Shaping a minibinder for the putative methyltransferase YcgJ

The target is YcgJ from Pseudovibrio, or possibly one domain of it: MANSAGFWDKHAPGYVARPMKDVASYEKAMDRVRSYLTPEQEVLELGCGSGATAMLLAKHVKHVTASDISGKMIEFGREKAWDDGVENVSFVHAPAGGSVLDGKTYDVVMAYNVIHLIKGPADAINQVQRLVKPGGLLISKTPCLGDSAFYWRWLINVMRLVGYAPYVTYFKQVELGRQIEQAGFKIVETGNYPASPMGRFIVARKV

The starting binder has 78 residues: MKVSSAELSDEIYEALIKILIEAIKNGDEEAADMIIDFIRSAFSERGGEVDVEALLDVLARYVKDDPNYEKLKRKLRQ

The predicted pose of the binder on its target:
């Protein structure tokens, strides 16, 4: 099985080149995210990909640290930030929930389309909890393929066998919410962006 | 794992056909398109092309009267 960094490095050019398919759902989710942001905040985005969301968030906060397991994605993000003149984003080559990010805490940690890609997600969410300041927020959007039509899971299984998809956890939205709460968060907002395949949006406050 | 012609076995192709049938039955155009794109990409990497009429013949055994199949059929023949 190819590791997640290798998969994303191989597919990064194609991924970056493609226009976003579901702009409406993305915009709805980002509208909700923006309502929690202030200019004084330090934000961490886990699994930032090419950095598009990080740069959007940067317009509303003091600083964004954007991390991704793919060095190739980080290269794209740095280039884009340079080209666009965005100076308050820092790109870090690091896995989600790993020790590379230790030693700092953030007002908001964003996990947009990343939690389902992490093997051992309960442990990863616990590690993320340590990166959130007391009273800070974890904001995530996670495809919950366990609540989606069964053929999505079959398709992903086949794609993984032939190297076209990385590891994926098939969450049900109830279980995702439970794991976030068990890690020491209180859920303050939920949504589905999109409803199918279920894109579970959760805003959770560290208690 | 790398995708190659040797790795798109008859068993893998049969599984993809079964999945495609279910996506068609559920009217899930996005899933059906993704499956078709994946099959085409795998054949292209092997230096070949999908035999669209053979694929449609297999699908017809299961979904011939489904309006979603008719829409997909027209799309594949363009």
């Amino acid at each position: 099985m190819a590791n997640s960094a290798g998969f994303w490095d191989k597919h990064a050019p194609g991924y970056v080149a493609r226009p976003m398919k579901d702009v409406a759902s993305y915009e709805k989710a980002m509208d909700r995210v923006r309502s929690y942001l202030t200019p004084e905040q330090e934000v961490l985005e886990l699994g930032c990909g090419s950095g598009a969301t990080a740069m959007l968030l940067a317009k509303h906060v003091k600083h964004v640290t954007a991390s991704d397991i793919s060095g190739k994605m980080i290269e794209f993000g740095r280039e884009k930030a340079w080209d666009d003149g965005v100076e308050n984003v820092s790109f870090v080559h690091a896995p989600a929930g790993g020790s590379v990010l230790d030693g700092k805490t953030y007002d908001v940690v964003m996990a947009y389309n990343v939690i389902h890609l992490i093997k051992g997600p309960a442990d990863a969410i616990n590690q993320v909890q340590r990166l959130v300041k007391p009273g800070g927020l974890l904001i995530s959007k996670t495809p919950c393929l366990g609540d989606s039509a069964f053929y999505w899971r079959w398709l992903i299984n086949v794609m993984r066998l032939v190297g076209y998809a990385p590891y994926v956890t098939y969450f049900k939205q109830v279980e995702l919410g439970r794991q976030i709460e068990q890690a020491g968060f209180k859920i303050v907002e939920t949504g589905n962006y999109p409803a199918s395949p279920m894109g579970r949006f959760i805003v959770a406050r560290k208690v | 794992m790398k995708v190659s012609s040797a790795e798109l076995s008859d068993e893998i192709y049969e599984a993809l056909i079964k999945i495609l049938i279910e996506a068609i039955k559920n009217g899930d155009e996005e899933a059906a398109d993704m499956i078709i794109d994946f099959i085409r990409s795998a054949f292209s990497e092997r230096g070949g092309e999908v035999d669209v009429e053979a694929l449609l013949d297999v699908l017809a055994r299961y979904v011939k009267d489904d309006p979603n199949y008719e829409k997909l059929k027209r799309k594949l023949r363009q």

The site is a largely hydrophobic, helical stretch of the target from Phe150 to Val162, bordered by loops carrying its Arg18, Lys21, Asp22, Tyr164 and Ser196. Two binder helices lie against it. All structures and outcomes here come from modelling, and none has been checked by experiment. Mutations are always in the binder, and residues numbered above 78 are always the target's. Each candidate is built on the current lead, initially the starting binder, and compared with it.

What does I19K do in the first helix, where Ile19 rests against Tyr151, Trp154 and Leu155? Predicted affinity falls sharply, and the model finds no reliable placement for the binder. Burying a charge among these hydrophobic side chains is probably costly.

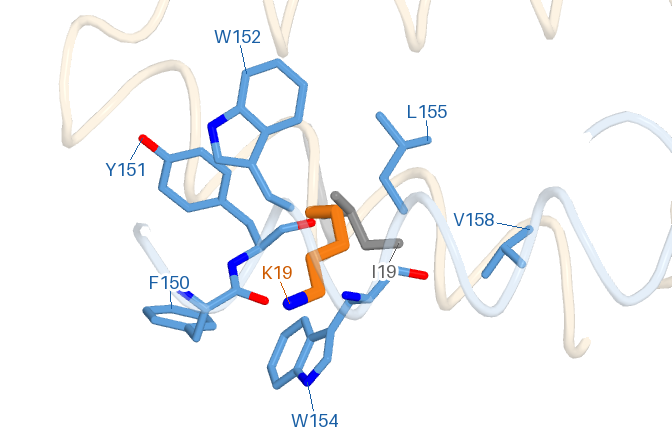
I19K overlaid on the earlier design's pose near Tyr151, Trp154 and Leu155, with the old side chain gray, the new one orange and target residues blue. Each close-up shows one of several predicted models, with close polar atoms joined by dashes; the discussion ignores those that don't recur across predictions.

How does I12W+E22I+D28H+A31V fare? Ile12 touches Val162, Glu22 lies against Phe150 and Tyr151, and Asp28 hydrogen-bonds to Tyr151 and Trp152, both of which Ala31 also touches. Computed binding goes far down, with no dependable pose. Lost hydrogen bonds or crowding could be responsible, but the mutations cannot be judged separately.

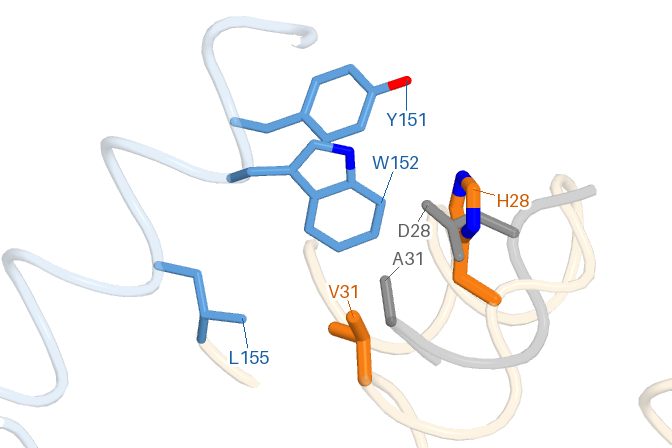
A31V and D28H beside Tyr151, Trp152 and Leu155.

Can F38M stand in for the second-helix ring that contacts Met159, Val162 and Tyr164? Predicted binding is essentially unchanged, and the lead stays. Methionine reaches the same residues, although binder Ala23 loses touch with Tyr151. A flexible hydrophobic chain seems an adequate substitute here.

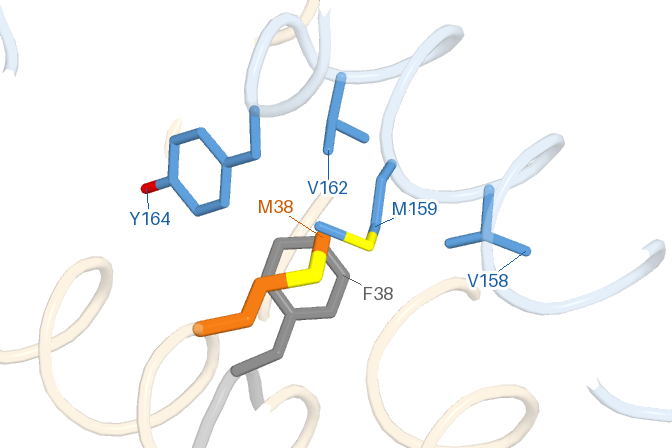
F38M near Met159, Val162 and Tyr164.

What follows from E22Q, which removes the charge lying against Phe150 and Tyr151? The predicted effect is negative, and the pose becomes uncertain. Glutamine is similar in shape, so charge may matter, but Glu22 has no salt bridge to the target that would explain it.

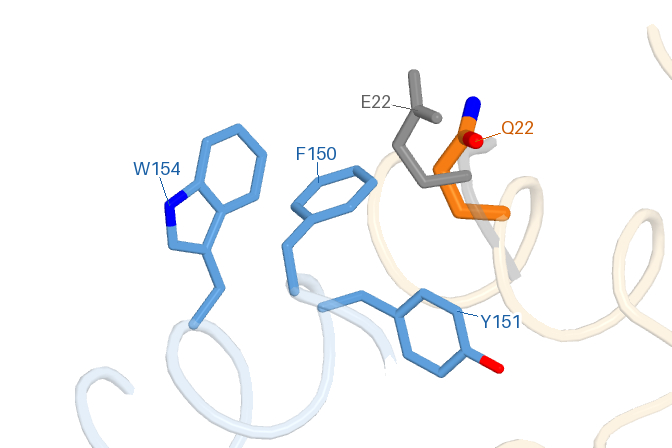
E22Q beside Phe150, Tyr151 and Trp154.

Does I12L matter at the contact with Val162? This candidate is less likely to bind, by the model, and has no trustworthy pose. The contacts do not explain why so modest a swap hurts.

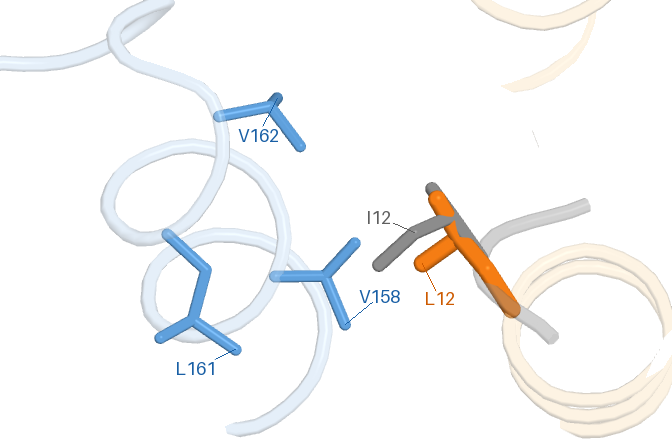
I12L near Val158, Leu161 and Val162.

And L16I, where Leu16 sits against Val158? Predicted binding is reduced, again without a clear placement. Isoleucine branches closer to the backbone, which may suit this helical position less well.

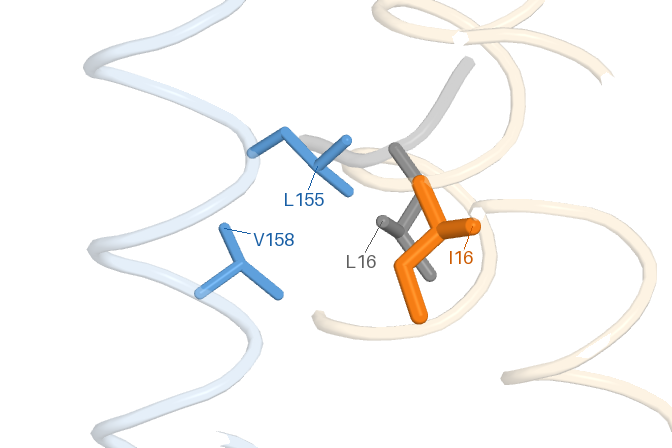
L16I beside Leu155 and Val158.

What happens with I12W+A23L+N26L+M34Y? Ile12 meets Val162, Ala23 and Asn26 touch Tyr151, and Met34 lies on Trp152 and Leu155. The predicted effect is strongly negative, and no convincing complex forms in the model. The added bulk may crowd the interface, though no single mutation can be blamed.

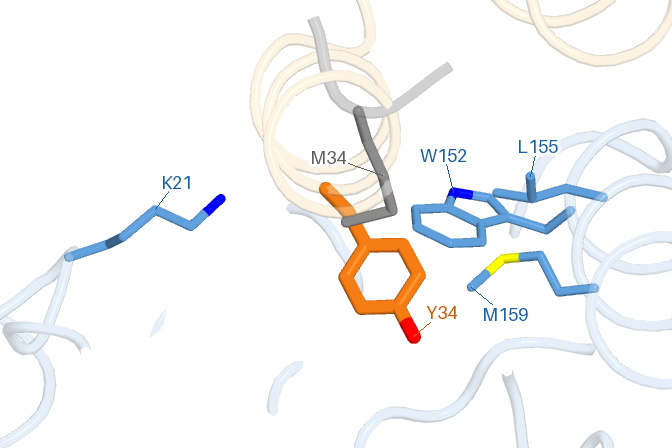
M34Y near the target's Lys21, Trp152, Leu155 and Met159.

How about V3T+E22F+F38W+E45K? Val3 has no lasting target contact, Glu22 touches Phe150 and Tyr151, Phe38 meets Met159, Val162 and Tyr164, and Glu45 hydrogen-bonds to Tyr164. Computed binding goes down. Phe22 adds Trp154 to its contacts and Trp38 adds Leu155 and Val158, but Lys45 loses Tyr164, and Ile12 replaces Leu16 against Val158. Broader packing apparently fails to offset the other changes.

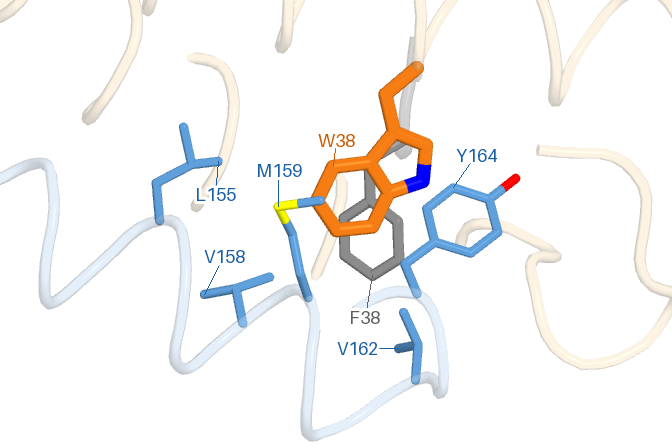
F38W among Leu155, Val158, Met159, Val162 and Tyr164.

What comes of A15T, at a first-helix alanine that only grazes Val158? Predicted affinity rises, and this candidate becomes the current lead. Thr15 itself still only brushes Val158, while Phe38 gains contact with that residue and Ile12 leaves Val162. The benefit may come from a small shift in how the helices sit.

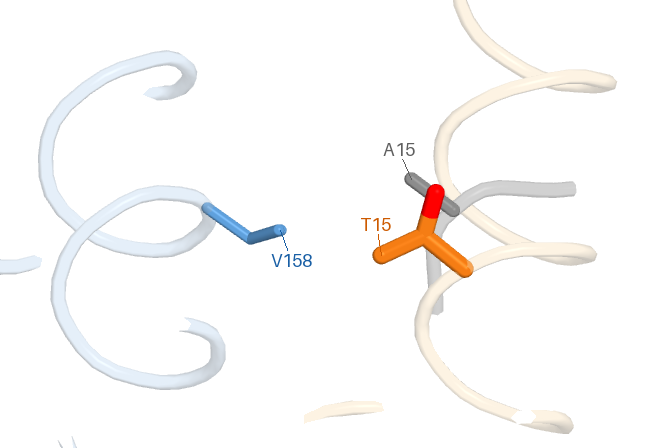
A15T beside Val158.

What does F38Y do to a ring that now touches Leu155, Val158, Met159, Val162 and Tyr164? Predicted binding is reduced. Tyr38 loses Leu155 and Val158, and the hydrogen bonds from Glu45 and the Ser41 backbone to Tyr164 disappear, although Ile12 and Glu22 gain packing. The hydroxyl probably fits this hydrophobic patch poorly and displaces the second helix.

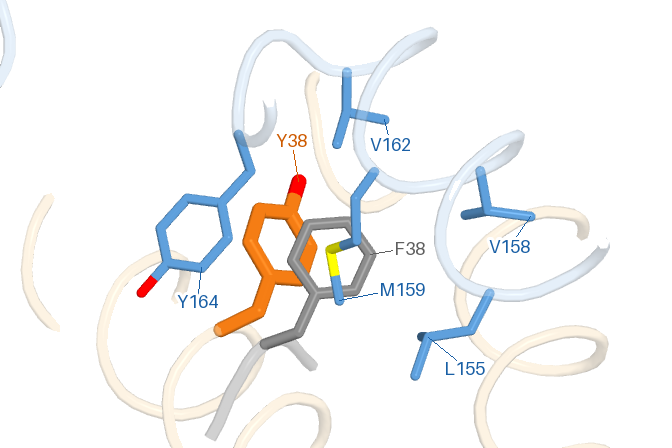
F38Y among Leu155, Val158, Met159, Val162 and Tyr164.

What is the effect of E30N, where Glu30 leans on Trp152 from the second helix? Computed binding goes up, and the mutation joins A15T in the lead. Asn30 keeps Trp152 and hydrogen-bonds to the target's Asp22 and the Ser196 backbone. Binder Asp28 also bonds to Ser196, and Thr15 settles against Trp154. A neutral amide plausibly pairs with the target's Asp22 where an acid would be repelled.

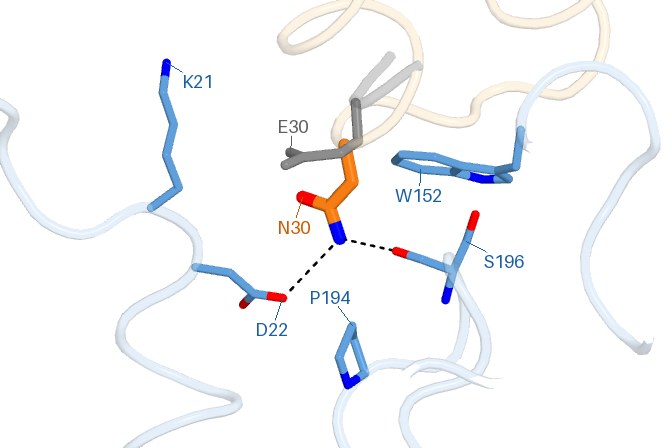
E30N near the target's Asp22, Trp152 and Ser196.

Where does I12Q+N26D+M34E+S41R take the design? Ile12 now skims Val158, Leu161 and Val162, Asn26 touches Tyr151, Met34 contacts Trp152, Leu155 and Met159, and the Ser41 backbone hydrogen-bonds to Tyr164. The predicted effect is positive, and all these mutations enter the current lead. Gln12 rests on Val158, Asp26 hydrogen-bonds to Tyr151, and Glu34 forms a salt bridge with the target's Lys21 while keeping Trp152. Arg41 lies against Tyr164 but near the target's like-charged Arg18, and Asp28 loses its bond to Trp152. The new polar pairings may outweigh these costs, though none is tested alone.

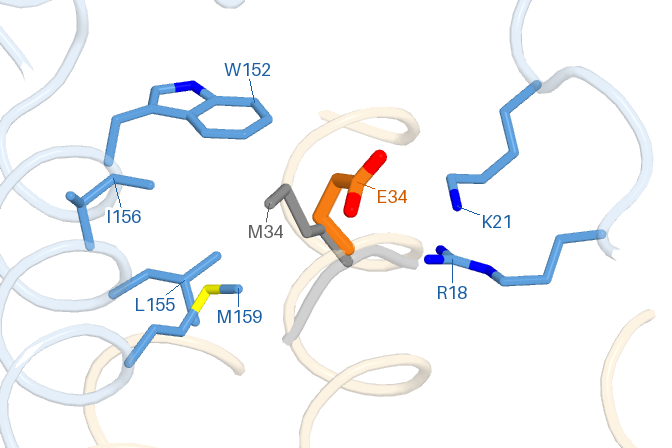
M34E near the target's Arg18, Lys21 and Trp152.

What does A31M do where Ala31 nestles against Tyr151 and Trp152? Predicted affinity falls steeply, and the model cannot place the binder with confidence. There is probably too little room by these rings for a long side chain.

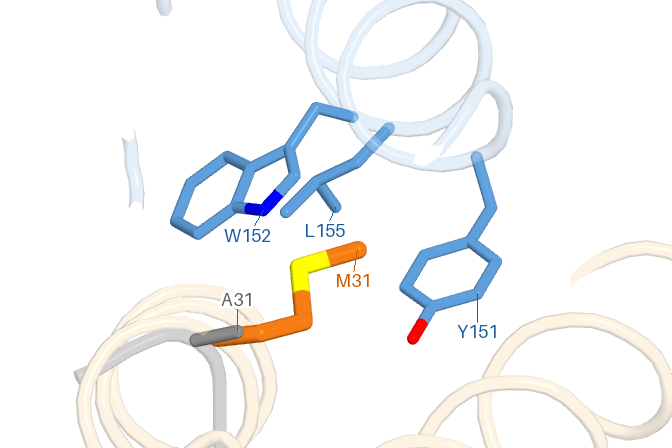
A31M beside Tyr151, Trp152 and Leu155.

And A31G, which removes the methyl group from that same spot? Computed binding goes down. Gly31 hardly reaches either ring, although Asp28 regains its bond to Trp152. Alanine seems to fill the space well, and glycine may also loosen the helix.

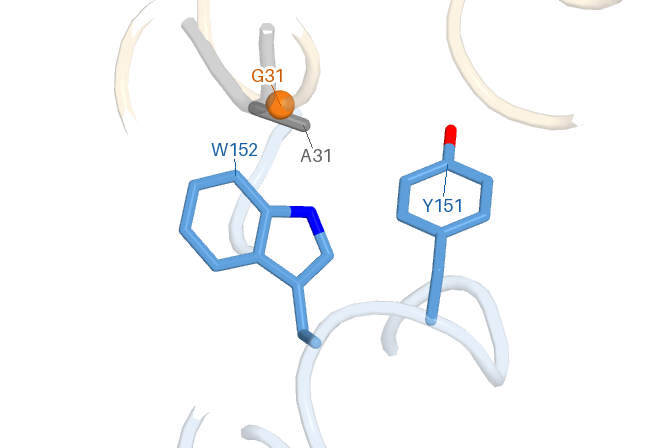
A31G beside Tyr151 and Trp152.

Does L8M make a difference, given that loop residue Leu8 only brushes Val158 and Val162? Predicted binding is about the same, so the lead is retained. Met8 just grazes Val162, and binder Asp37 gains packing against the target's Lys21. Position 8 appears peripheral.

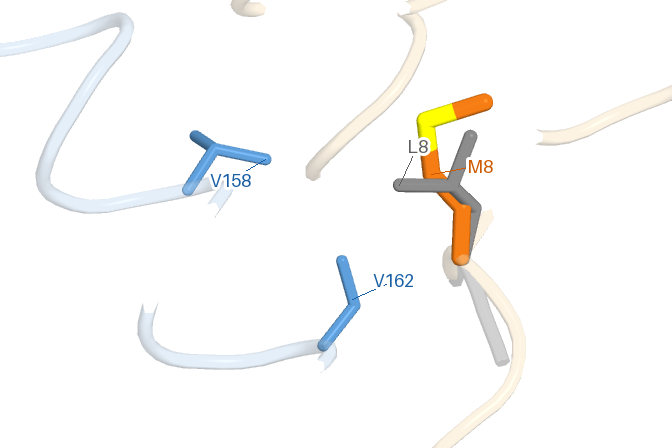
L8M near Val158 and Val162.

How does E7K+D26R+N30R+E45F turn out? Glu7 skims Val162, while hydrogen bonds link Asp26 to Tyr151, Asn30 to the target's Asp22 and Ser196, and Glu45 to Tyr164. The candidate is less likely to bind, by the model. Lys7 has no stable contact, Arg26 lies on Phe150 and Tyr151, and Phe45 on Tyr164. Arg30 makes a salt bridge with the target's Asp22 and touches Trp152 and Pro197. The hydrogen bonds to Tyr151 from position 26, to Tyr164 and to Ser196, including Asp28's, are gone, which may cost more than the salt bridge returns.

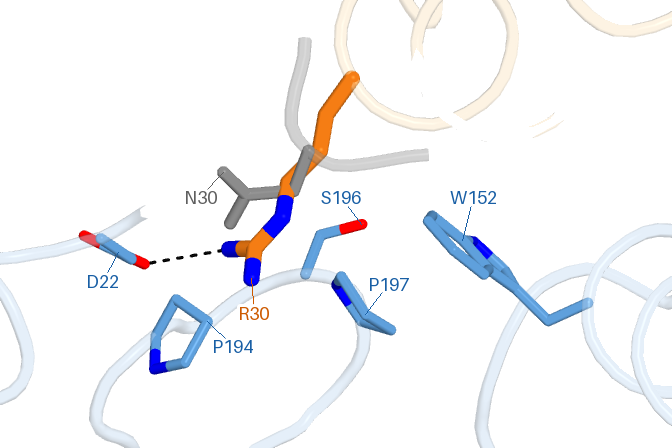
N30R near the target's Asp22, Trp152, Ser196 and Pro197.

What about L8I+E34Q+D37L+A42R? Leu8 brushes Val158 and Val162, Glu34 and Asp37 each form a salt bridge with the target's Lys21, and Ala42 grazes Tyr164. Predicted binding is greatly reduced. Gln34 keeps only Trp152, and the other new residues make no lasting target contact. Losing the pairing with Lys21 is the likeliest cause, although it is not isolated.

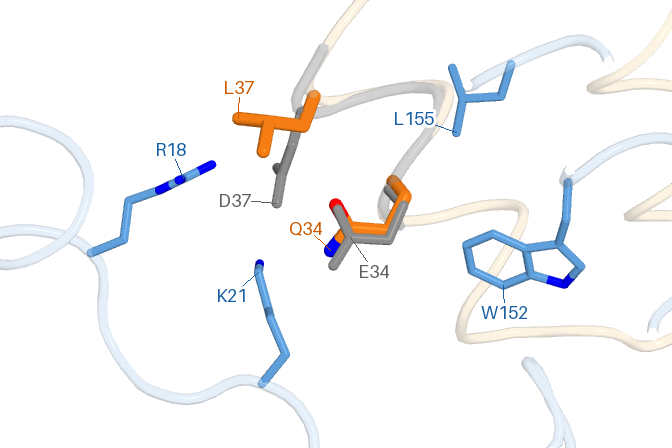
E34Q and D37L near the target's Arg18, Lys21 and Trp152.

The best design overall carries I12Q+A15T+N26D+E30N+M34E+S41R, with a confidently modelled interface and predicted binding far above that of the start: MKVSSAELSDEQYETLIKILIEAIKDGDENAADEIIDFIRRAFSERGGEVDVEALLDVLARYVKDDPNYEKLKRKLRQ

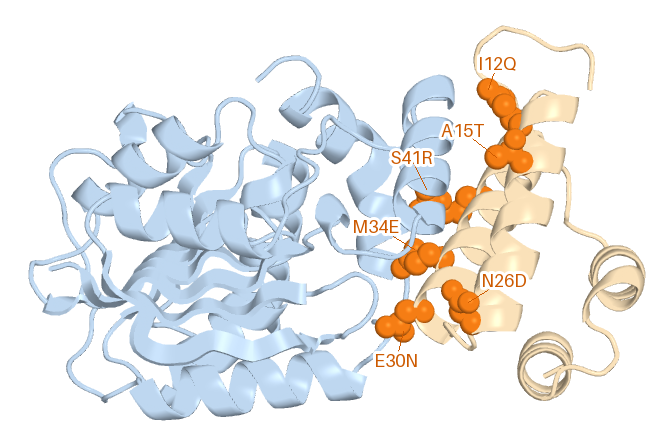
The final complex, with the target pale blue, the binder pale orange and side chains that differ from the start as orange spheres.

The predictions favor a hydrophobic core with a well-matched polar rim. In the binder's core, they support Leu16 against Val158, Ile19 against Tyr151, Trp154 and Leu155, threonine at 15, and alanine at 31 beside Tyr151 and Trp152. Phenylalanine suits position 38, facing Met159, Val162 and Tyr164, and methionine does about as well in the starting design.

At the rim, they favor Glu22 by Phe150 and a neutral amide at 30 for the target's Asp22 and Ser196. With less certainty, since these positions change only in groups, they favor acids at 26 and 28 for Tyr151, at 34 and 37 for the target's Lys21, and at 45 for Tyr164. They argue against a charge at 19, isoleucine at 16, a long side chain or glycine at 31, tyrosine at 38, and trading rim hydrogen bonds and salt bridges for bulk.